Side-chain edits in a minibinder designed against Cas6/Cse3/CasE

The binder covered an exposed strand of the type I-E CRISPR-associated protein Cas6/Cse3/CasE, together with a neighbouring helix and a partly hydrophobic patch near the target's C terminus. All structures and effects on binding described here were predicted by a model, and none was measured in an experiment.

Target sequence: MYLSRLFLSEGNRQANQDLRSPYALHQSIRWAFPGAGEAGGPLPDGERLLWRNDDSKGLLVQSVTCPDWPALEDRWPGYFRGVEVRPLNLSGLREGDRLLFRLRANVTVSRYRNGQDRAADPRTKREALRGAREQLEWLDRQGERGGFTVLGADIVQSGNVRLYKARGGAPMTLFAVTFEGLLAVENADQLAQTVQGGIGKAKSLGFGLLSLARG

Starting binder, 65 residues: MELPIPEGYKAVPVENYEEILEYAKKFFSKPFTLSSDNVNLLYEGKWYVVDEDGKVYELVPEDEQ

Predicted complex (target, then binder):
Amino acid sequence: MYLSRLFLSEGNRQANQDLRSPYALHQSIRWAFPGAGEAGGPLPDGERLLWRNDDSKGLLVQSVTCPDWPALEDRWPGYFRGVEVRPLNLSGLREGDRLLFRLRANVTVSRYRNGQDRAADPRTKREALRGAREQLEWLDRQGERGGFTVLGADIVQSGNVRLYKARGGAPMTLFAVTFEGLLAVENADQLAQTVQGGIGKAKSLGFGLLSLARG
Amino acid sequence: MELPIPEGYKAVPVENYEEILEYAKKFFSKPFTLSSDNVNLLYEGKWYVVDEDGKVYELVPEDEQ
Repeated sequence: MYLSRLFLSEGNRQANQDLRSPYALHQSIRWAFPGAGEAGGPLPDGERLLWRNDDSKGLLVQSVTCPDWPALEDRWPGYFRGVEVRPLNLSGLREGDRLLFRLRANVTVSRYRNGQDRAADPRTKREALRGAREQLEWLDRQGERGGFTVLGADIVQSGNVRLYKARGGAPMTLFAVTFEGLLAVENADQLAQTVQGGIGKAKSLGFGLLSLARG
Repeated sequence: MELPIPEGYKAVPVENYEEILEYAKKFFSKPFTLSSDNVNLLYEGKWYVVDEDGKVYELVPEDEQ
């Protein structure tokens, strides 16, 4: 597995477009993965691509294979002003390890409406969890499923984000929460699978990357 | 330890590596990563690999032949 930190050039037209459109960004970074084929093709079998825009800290990209960022720079000269790629080794995780984490996630649930008679109307809708308590409870449930316990977390950003998923389509709105904190490893193999697969919905749109660090 | 070398490239040793090594140490030290000290980076329009022992390589395309 590999972790890249990218700093896109403000003077580059393609880089600016990609910073405004998660769909465009996802399409552009696929160019670094030979075997994805021409534009619009699927990623190679076994490739998993997660990313998060950390604003001034750059664009974080997680992949299975080592990205060919030189090929992307050759396609759009001046696209990058800085690139760092490091091997990510999750086999060193141990139960009881305490790790710093960051996660930007689409924090929603399926619910019946208030006062809804389920027998008369069984439909549910996707609702954002807008309260801090509910968001932290949601994160705890992700930990129970993902092989970790949240020891403490801050909500550093919360709100709607406007995204374009398809060319020429109407913008969509997603509810985003960015968590930072400390977790304990409960099941190392399960946590490694969770990191590799990501957490929650909208992963191709820059959500669900669980980044970890030692303190 | 595996070096972060993209497929189709090879790493060639660099003789005048001190500036690149100092750049790698200062610019890319980060919290919130669980990653190796082996790094591939962009510096002044060229691509380098710095291993965990501090050896520096330039990435070049493999020969087509």

At the start, binder Asn40 and Leu42 paired through backbone hydrogen bonds with target Val85 and Val83. The binder's N-terminal segment and Trp47 lay beside this pairing, while its loop from Phe32 to Asn38 reached the region around target Leu212.

Variant 1. Binder Pro6, which rested against target Cys66, Pro67 and Asp68, was changed to Trp. The edit was expected to reduce affinity greatly. Trp6 hydrogen-bonded to the backbone of target Pro67 and touched Pro70, but binder Pro4 lost its contacts with target Tyr2, Val85 and Pro87. Replacing a compact, rigid residue with a bulky one probably displaced the N-terminal segment, and new contacts elsewhere did not compensate.

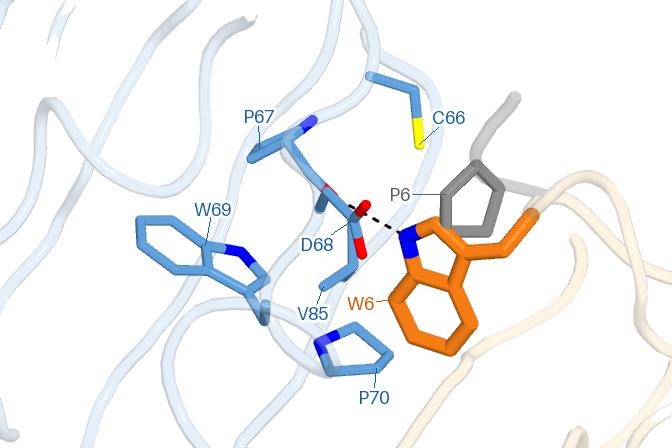
Binder Pro6 to Trp, with the old side chain in gray, the new one in orange and target residues, including Cys66, Pro67, Asp68 and Pro70, in blue. Dashes in these pictures mark polar contacts in a single prediction; the text goes by what most predictions agree on, which may be fewer bonds.

Variant 2. The binder edits were Pro4 to Val, Phe32 to Val and Asp37 to Lys. Pro4 had contacted target Tyr2, Val85 and Pro87, Phe32 had met target Leu100 and Phe101, and the Asp37 backbone had hydrogen-bonded to target Arg86. A large predicted loss followed. The binder could not be placed reliably, so no contacts were available to explain it.

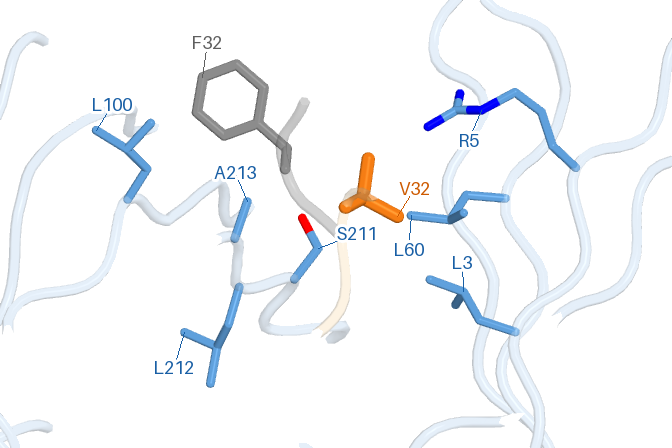
Binder Phe32 to Val, shown with target Leu3, Arg5, Leu60 and Leu100.

Variant 3. Binder Phe27 to Met, Leu34 to Gln and Asn38 to Phe were combined. Phe27 had touched target Phe7 and Asn38 target Pro87, while Leu34 had lain among target Leu93, Leu212 and Arg214. The combination was predicted to be strongly deleterious, and its binding pose was uncertain. A polar amide may have suited the leucine-rich patch poorly, although that edit was not isolated.

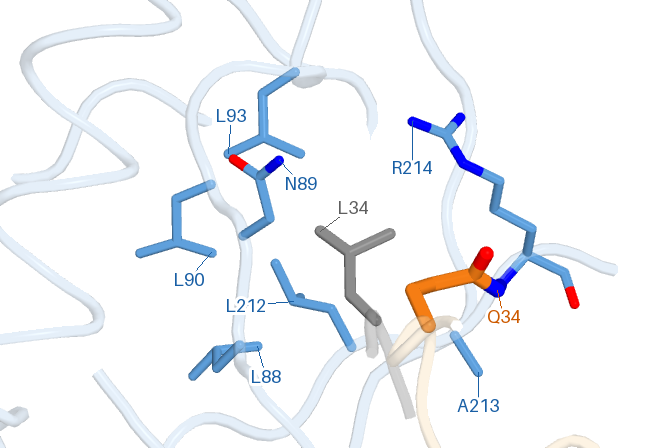
Binder Leu34 to Gln, with target Leu90, Leu93, Leu212 and Arg214.

Variant 4. Binder Phe32 to Ala removed the ring that lay against target Leu100 and Phe101. The edit was predicted to be neutral and was not kept. Ala32 made no lasting target contact, while binder Leu42 gained one with target Phe80. The ring apparently contributed little in the starting arrangement.

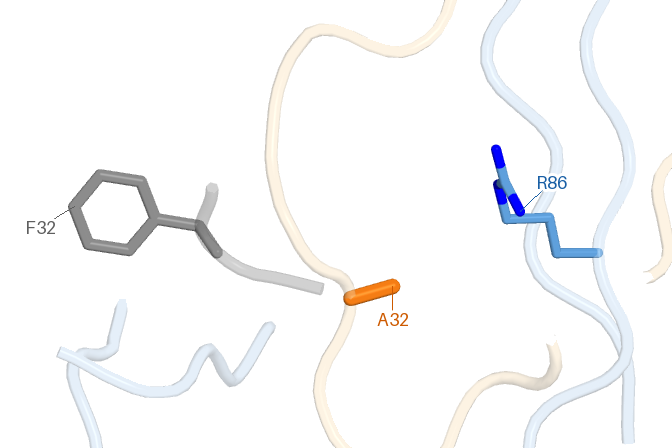
Binder Phe32 to Ala, with target Arg86 drawn and the old binder laid onto the new pose.

Variant 5. The binder received Leu3 to Tyr, Pro6 to Ile and Val39 to Tyr. Leu3 had only grazed target Tyr2, Pro6 had covered target Cys66 to Asp68, and Val39 had contacted target Glu84 and Arg86. Computed binding went down sharply. No dependable pose emerged, and the loss of proline rigidity could not be separated from the bulk of the added tyrosines.

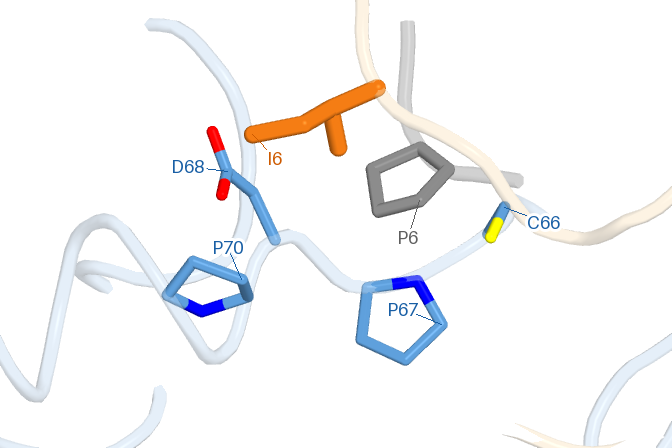
Binder Pro6 to Ile, beside target Cys66, Pro67, Asp68 and Pro70.

Variant 6. Binder Glu2 to Tyr accompanied Pro4 to Met and Phe32 to Glu. Glu2 had brushed target Tyr2 and Pro87, Pro4 had sat against both and Val85, and Phe32 had touched target Leu100 and Phe101. The modelled interface deteriorated severely, leaving the binder's position unresolved. Because the Phe32 ring had been dispensable in variant 4, the new charge there or the N-terminal edits were likelier causes than its removal.

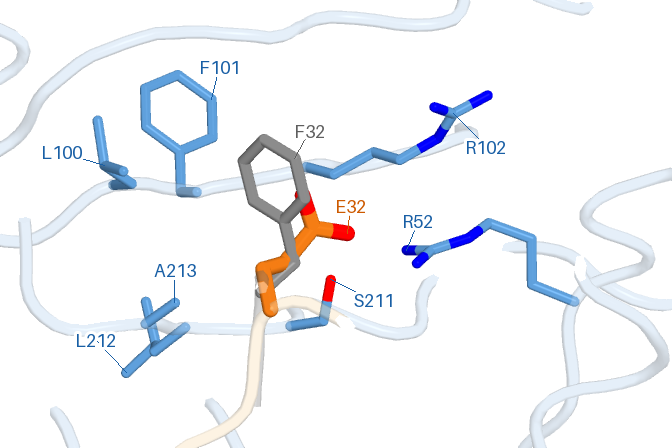
Binder Phe32 to Glu, with target Arg52, Leu100, Phe101 and Arg102.

Variant 7. Binder Thr33 to Ala was paired with Trp47 to Phe. Thr33 had shared a backbone hydrogen bond with target Leu212, and Trp47 had contacted target Trp69, Pro70, Glu73, Phe80 and Val83. The pair was expected to enhance affinity, and both edits were carried forward. Ala33 kept the bond and settled against target Leu212 and Ala213, while Phe47 retained every partner except target Phe80. Binder Phe32 now reached target Arg5 and Leu60, and binder Leu34 reached target Leu90. The smaller alanine may have let the loop seat more closely, but neither edit was tested alone.

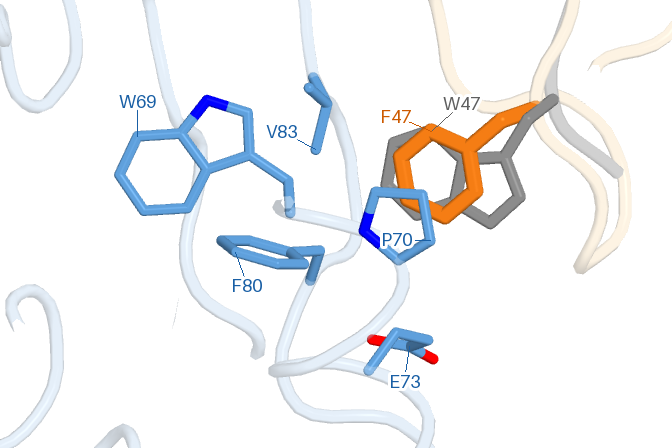
Binder Trp47 to Phe, among target Trp69, Pro70, Glu73, Phe80 and Val83.

Variant 8. The binder edits were Tyr9 to Val and Ala33 to Leu. Tyr9 had hydrogen-bonded to target Asp68 and leaned on Pro70, and Ala33 had touched target Leu212 and Ala213. Relative to the best design so far, the predicted loss was large. Leu33 added contacts with target Leu99 and Arg214, but Val9 scarcely reached target Asp68. Losing the tyrosine's ring and hydroxyl plausibly outweighed any extra packing in the loop.

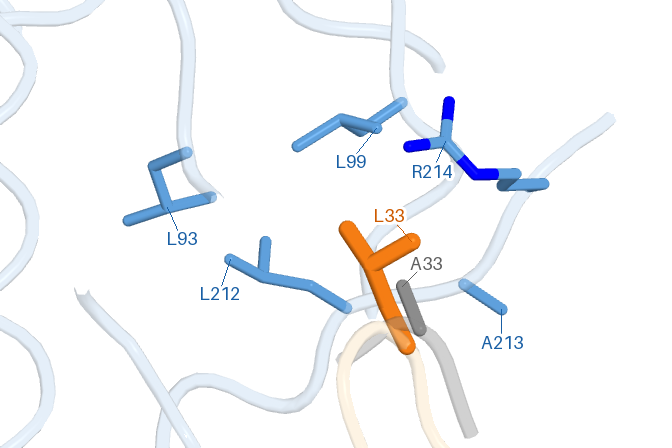
Binder Ala33 to Leu, with target Leu99, Leu212, Ala213 and Arg214.

Variant 9. Glu2 to Ser, Leu3 to Phe and Ile5 to Tyr altered the binder's N terminus. Glu2 had hydrogen-bonded to target Tyr2, while Leu3 and Ile5 had lightly touched target Tyr2 and Cys66, respectively. These edits were predicted to be highly deleterious. The new residues made only glancing contacts, binder Pro4 lost target Tyr2, and binder Pro6 lost target Cys66. Changing their neighbours seemed to have unseated the prolines.

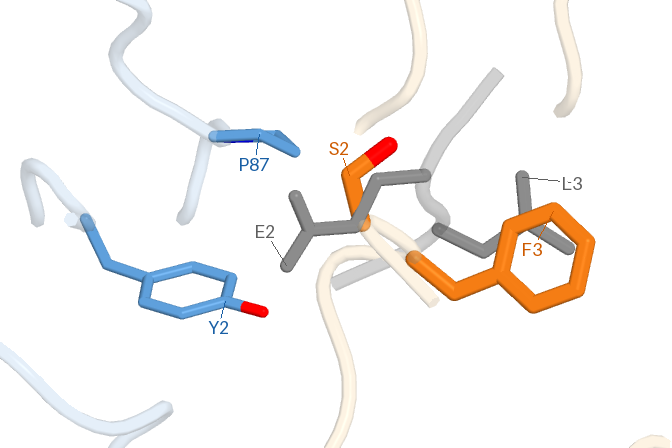
Binder Glu2 to Ser and Leu3 to Phe, beside target Tyr2 and Pro87.

Variant 10. Binder Pro4 to Asp, Ile5 to Met and Phe32 to Ile were made together. Pro4 had rested on target Tyr2, Val85 and Pro87, Ile5 had skimmed target Cys66, and Phe32 by now lay against target Leu3, Arg5, Leu60 and Ser211. Computed binding went down steeply, with no trustworthy pose. A carboxylate on the largely nonpolar Pro4 site was one possible cause.

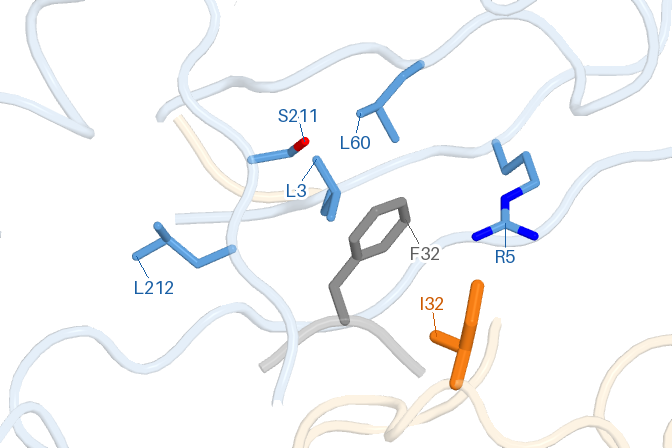
Binder Phe32 to Ile, with the variant laid onto the earlier design's pose near target Leu3, Arg5, Leu60 and Ser211.

Variant 11. Binder Pro4 to Ile was the sole edit, at the contact with target Tyr2, Val85 and Pro87. It was expected to reduce affinity substantially. Ile4 kept those partners and added target Arg86, yet the backbone hydrogen bonds from binder Ala33 to target Leu212 and from binder Ser36 to target Pro87 disappeared. Proline's shape and rigidity, more than hydrophobicity alone, probably held the wider interface in alignment.

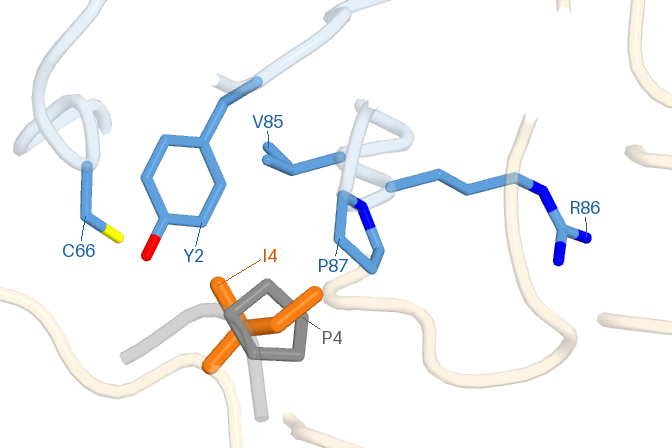
Binder Pro4 to Ile, with target Tyr2, Val85, Arg86 and Pro87.

Variant 12. Binder Asn40 to Gln lengthened a strand residue that touched target Val85 and paired with its backbone. The edit was predicted to be beneficial and was retained. Gln40 made the same interactions, while the backbone of binder Asp37 lost its hydrogen bond to target Arg86. The contacts did not explain the gain.

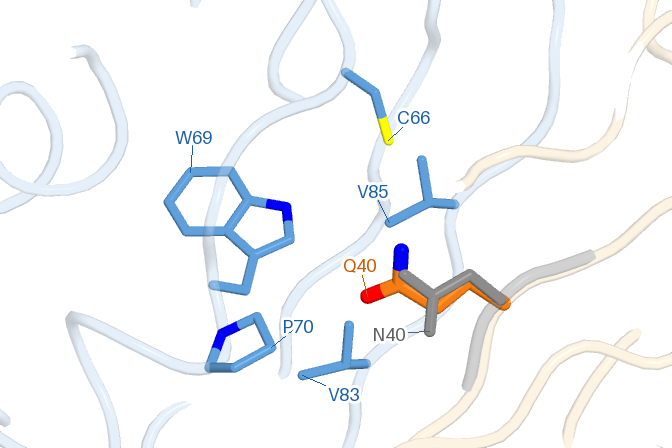
Binder Asn40 to Gln, near target Trp69, Val83 and Val85.

Variant 13. Binder Gln40 to Met was combined with Phe47 to Trp. Gln40 had paired with target Val85, and Phe47 had contacted target Trp69, Pro70, Glu73 and Val83. Computed binding was essentially unchanged, and the best design so far was kept. Met40 preserved the backbone pairing and Trp47 regained target Phe80. Both positions appeared to allow some latitude, although opposing effects could have cancelled.

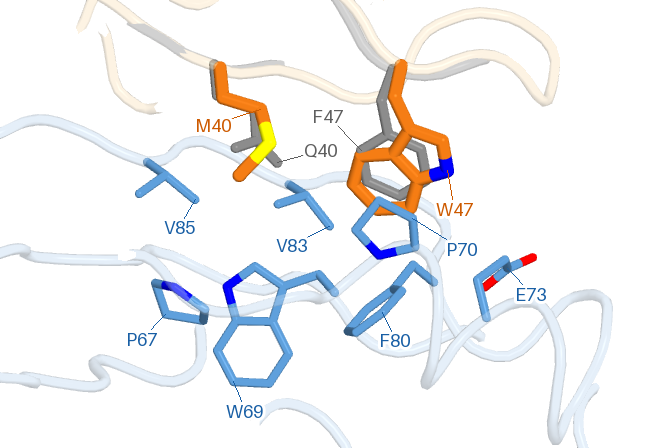
Binder Gln40 to Met and Phe47 to Trp, with target Trp69, Pro70, Phe80, Val83 and Val85.

Variant 14. The binder edits were Phe28 to Tyr and Ser35 to Asp. Phe28 had lain on target Val83 and Glu84, and Ser35 against target Arg86. The modelled interface deteriorated. Tyr28 left its former partners and only brushed target Arg86, while Asp35 touched that arginine without forming a salt bridge. Binder Leu34 also shifted from target Leu90 and Gly92 towards Leu212. The added polar groups may have disturbed the loop without finding compensating partners.

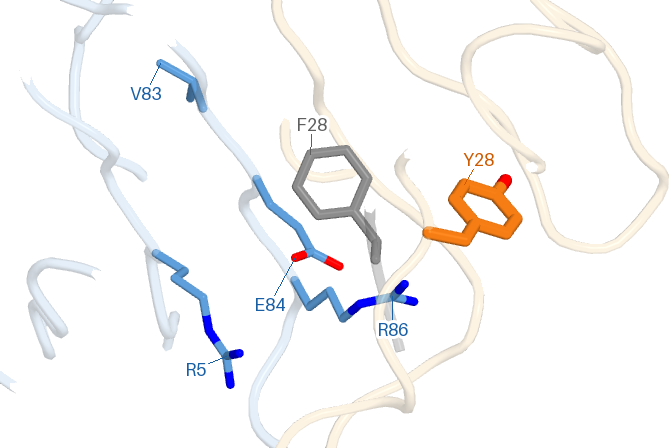
Binder Phe28 to Tyr, beside target Arg5, Val83, Glu84 and Arg86.

Variant 15. Binder Tyr23 to Ser, Ala33 to Arg and Ser36 to Asp were introduced. Tyr23 had grazed target Arg81 and Gly82, Ala33 had sat on target Leu212 and Ala213, and Ser36 had hydrogen-bonded to target Arg86 and Pro87. The result was a large predicted loss. Arg33 formed a salt bridge with target Glu84 but came close to the positive charge of target Arg86, and Asp36 lacked the backbone bond to target Pro87. Binder Phe32 also left target Leu3 and Leu60. Repulsion and loop rearrangement probably cost more than the salt bridge supplied.

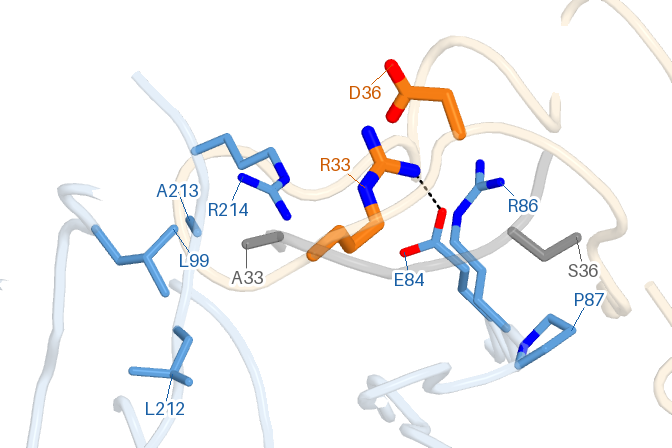
Binder Ala33 to Arg and Ser36 to Asp, with target Glu84, Arg86, Pro87 and Leu212.

Variant 16. The binder received Ser29 to Pro, Pro31 to Trp and Leu34 to Phe. Ser29 and Pro31 had made marginal contact with target Arg5 and Ala213, respectively. Leu34 had lain against target Leu90, Gly92 and Leu93, with a backbone bond to Asn89. Computed binding went up, and all three edits were carried forward. Phe34 kept those interactions and extended to target Leu99 and Arg214, Trp31 rested on target Arg5, and Pro29 skimmed target Glu84 and Arg86. Binder Phe28 gained contact with target Phe7 and a backbone hydrogen bond to target Arg86. The larger rings probably covered the surface more fully, though their separate contributions were unresolved.

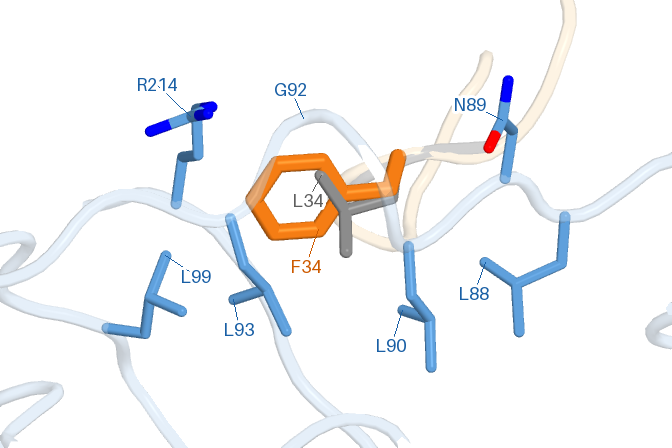
Binder Leu34 to Phe, among target Leu90, Gly92, Leu93, Leu99 and Arg214.

Variant 17. Binder Pro4 to Ile was combined with Phe34 to Leu and Phe47 to Trp. Pro4 had contacted target Tyr2, Val85 and Pro87, Phe34 the patch around target Leu93, and Phe47 target Val83 and the helix bearing Trp69. The set was predicted to be strongly deleterious. Ile4 exchanged target Val85 for Arg86, Leu34 lost target Leu90, Gly92, Leu99 and the bond to Asn89, and Trp47 added target Phe80. Pro4 to Ile had caused a large predicted loss by itself and may have sufficed here.

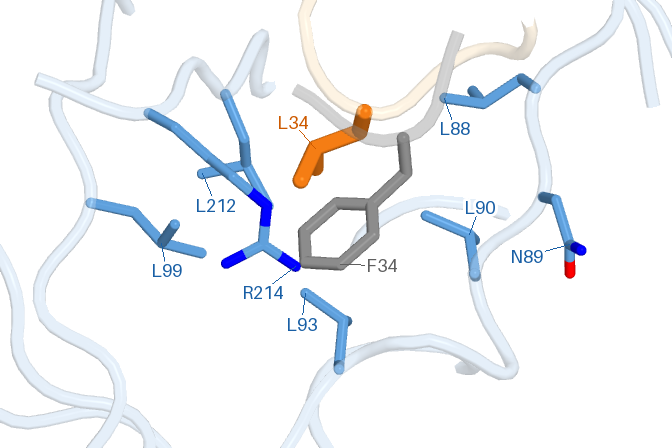
Binder Phe34 to Leu, with target Asn89, Leu90, Leu93, Leu99 and Leu212.

The overall best design was variant 16, which carried the binder edits Ser29 to Pro, Pro31 to Trp, Thr33 to Ala, Leu34 to Phe, Asn40 to Gln and Trp47 to Phe. Its predicted binding was far better than that of the starting design, and its interface was modelled with confidence.

Final binder sequence: MELPIPEGYKAVPVENYEEILEYAKKFFPKWFAFSSDNVQLLYEGKFYVVDEDGKVYELVPEDEQ

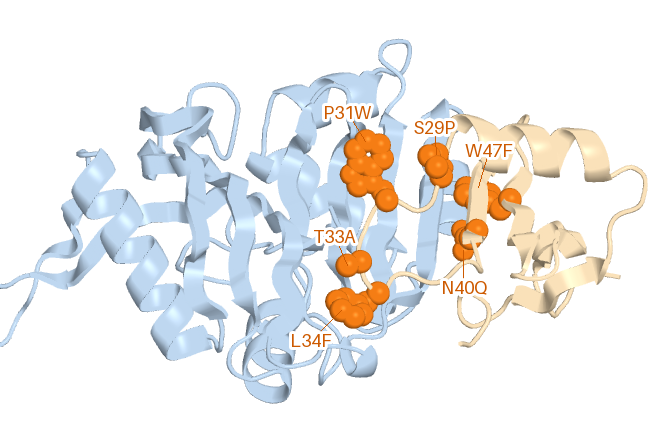
The whole final complex, with the target in pale blue, the binder in pale orange and side chains that differ from the start as orange spheres.

Against this target, the predictions favored a framework of backbone hydrogen bonds: binder residues 40 and 42 to target Val85 and Val83, and binder residues 33, 34 and 36 to target Leu212, Asn89 and Pro87. Around it, they favored aromatic binder side chains, with Phe28 on target Phe7 and Val83, Trp31 and Phe32 around target Arg5, and Phe34 on the leucine-rich patch. The best loop also had small residues at binder positions 33, 35 and 36, although these loop preferences came from combined edits. Gln was preferred to Asn at binder position 40, and position 47 carried an aromatic ring against the target helix, with no isolated comparison of Phe and Trp.

The predictions also favored preserving binder Pro4, Pro6 and, less directly, Tyr9. Every variant that replaced either proline suffered a large predicted loss. Other changes to avoid, on the evidence of combined edits, were bulky residues beside those prolines and new polar or charged groups in the contact loop. Extra side-chain contacts were not favored when they came at the expense of the backbone pairing.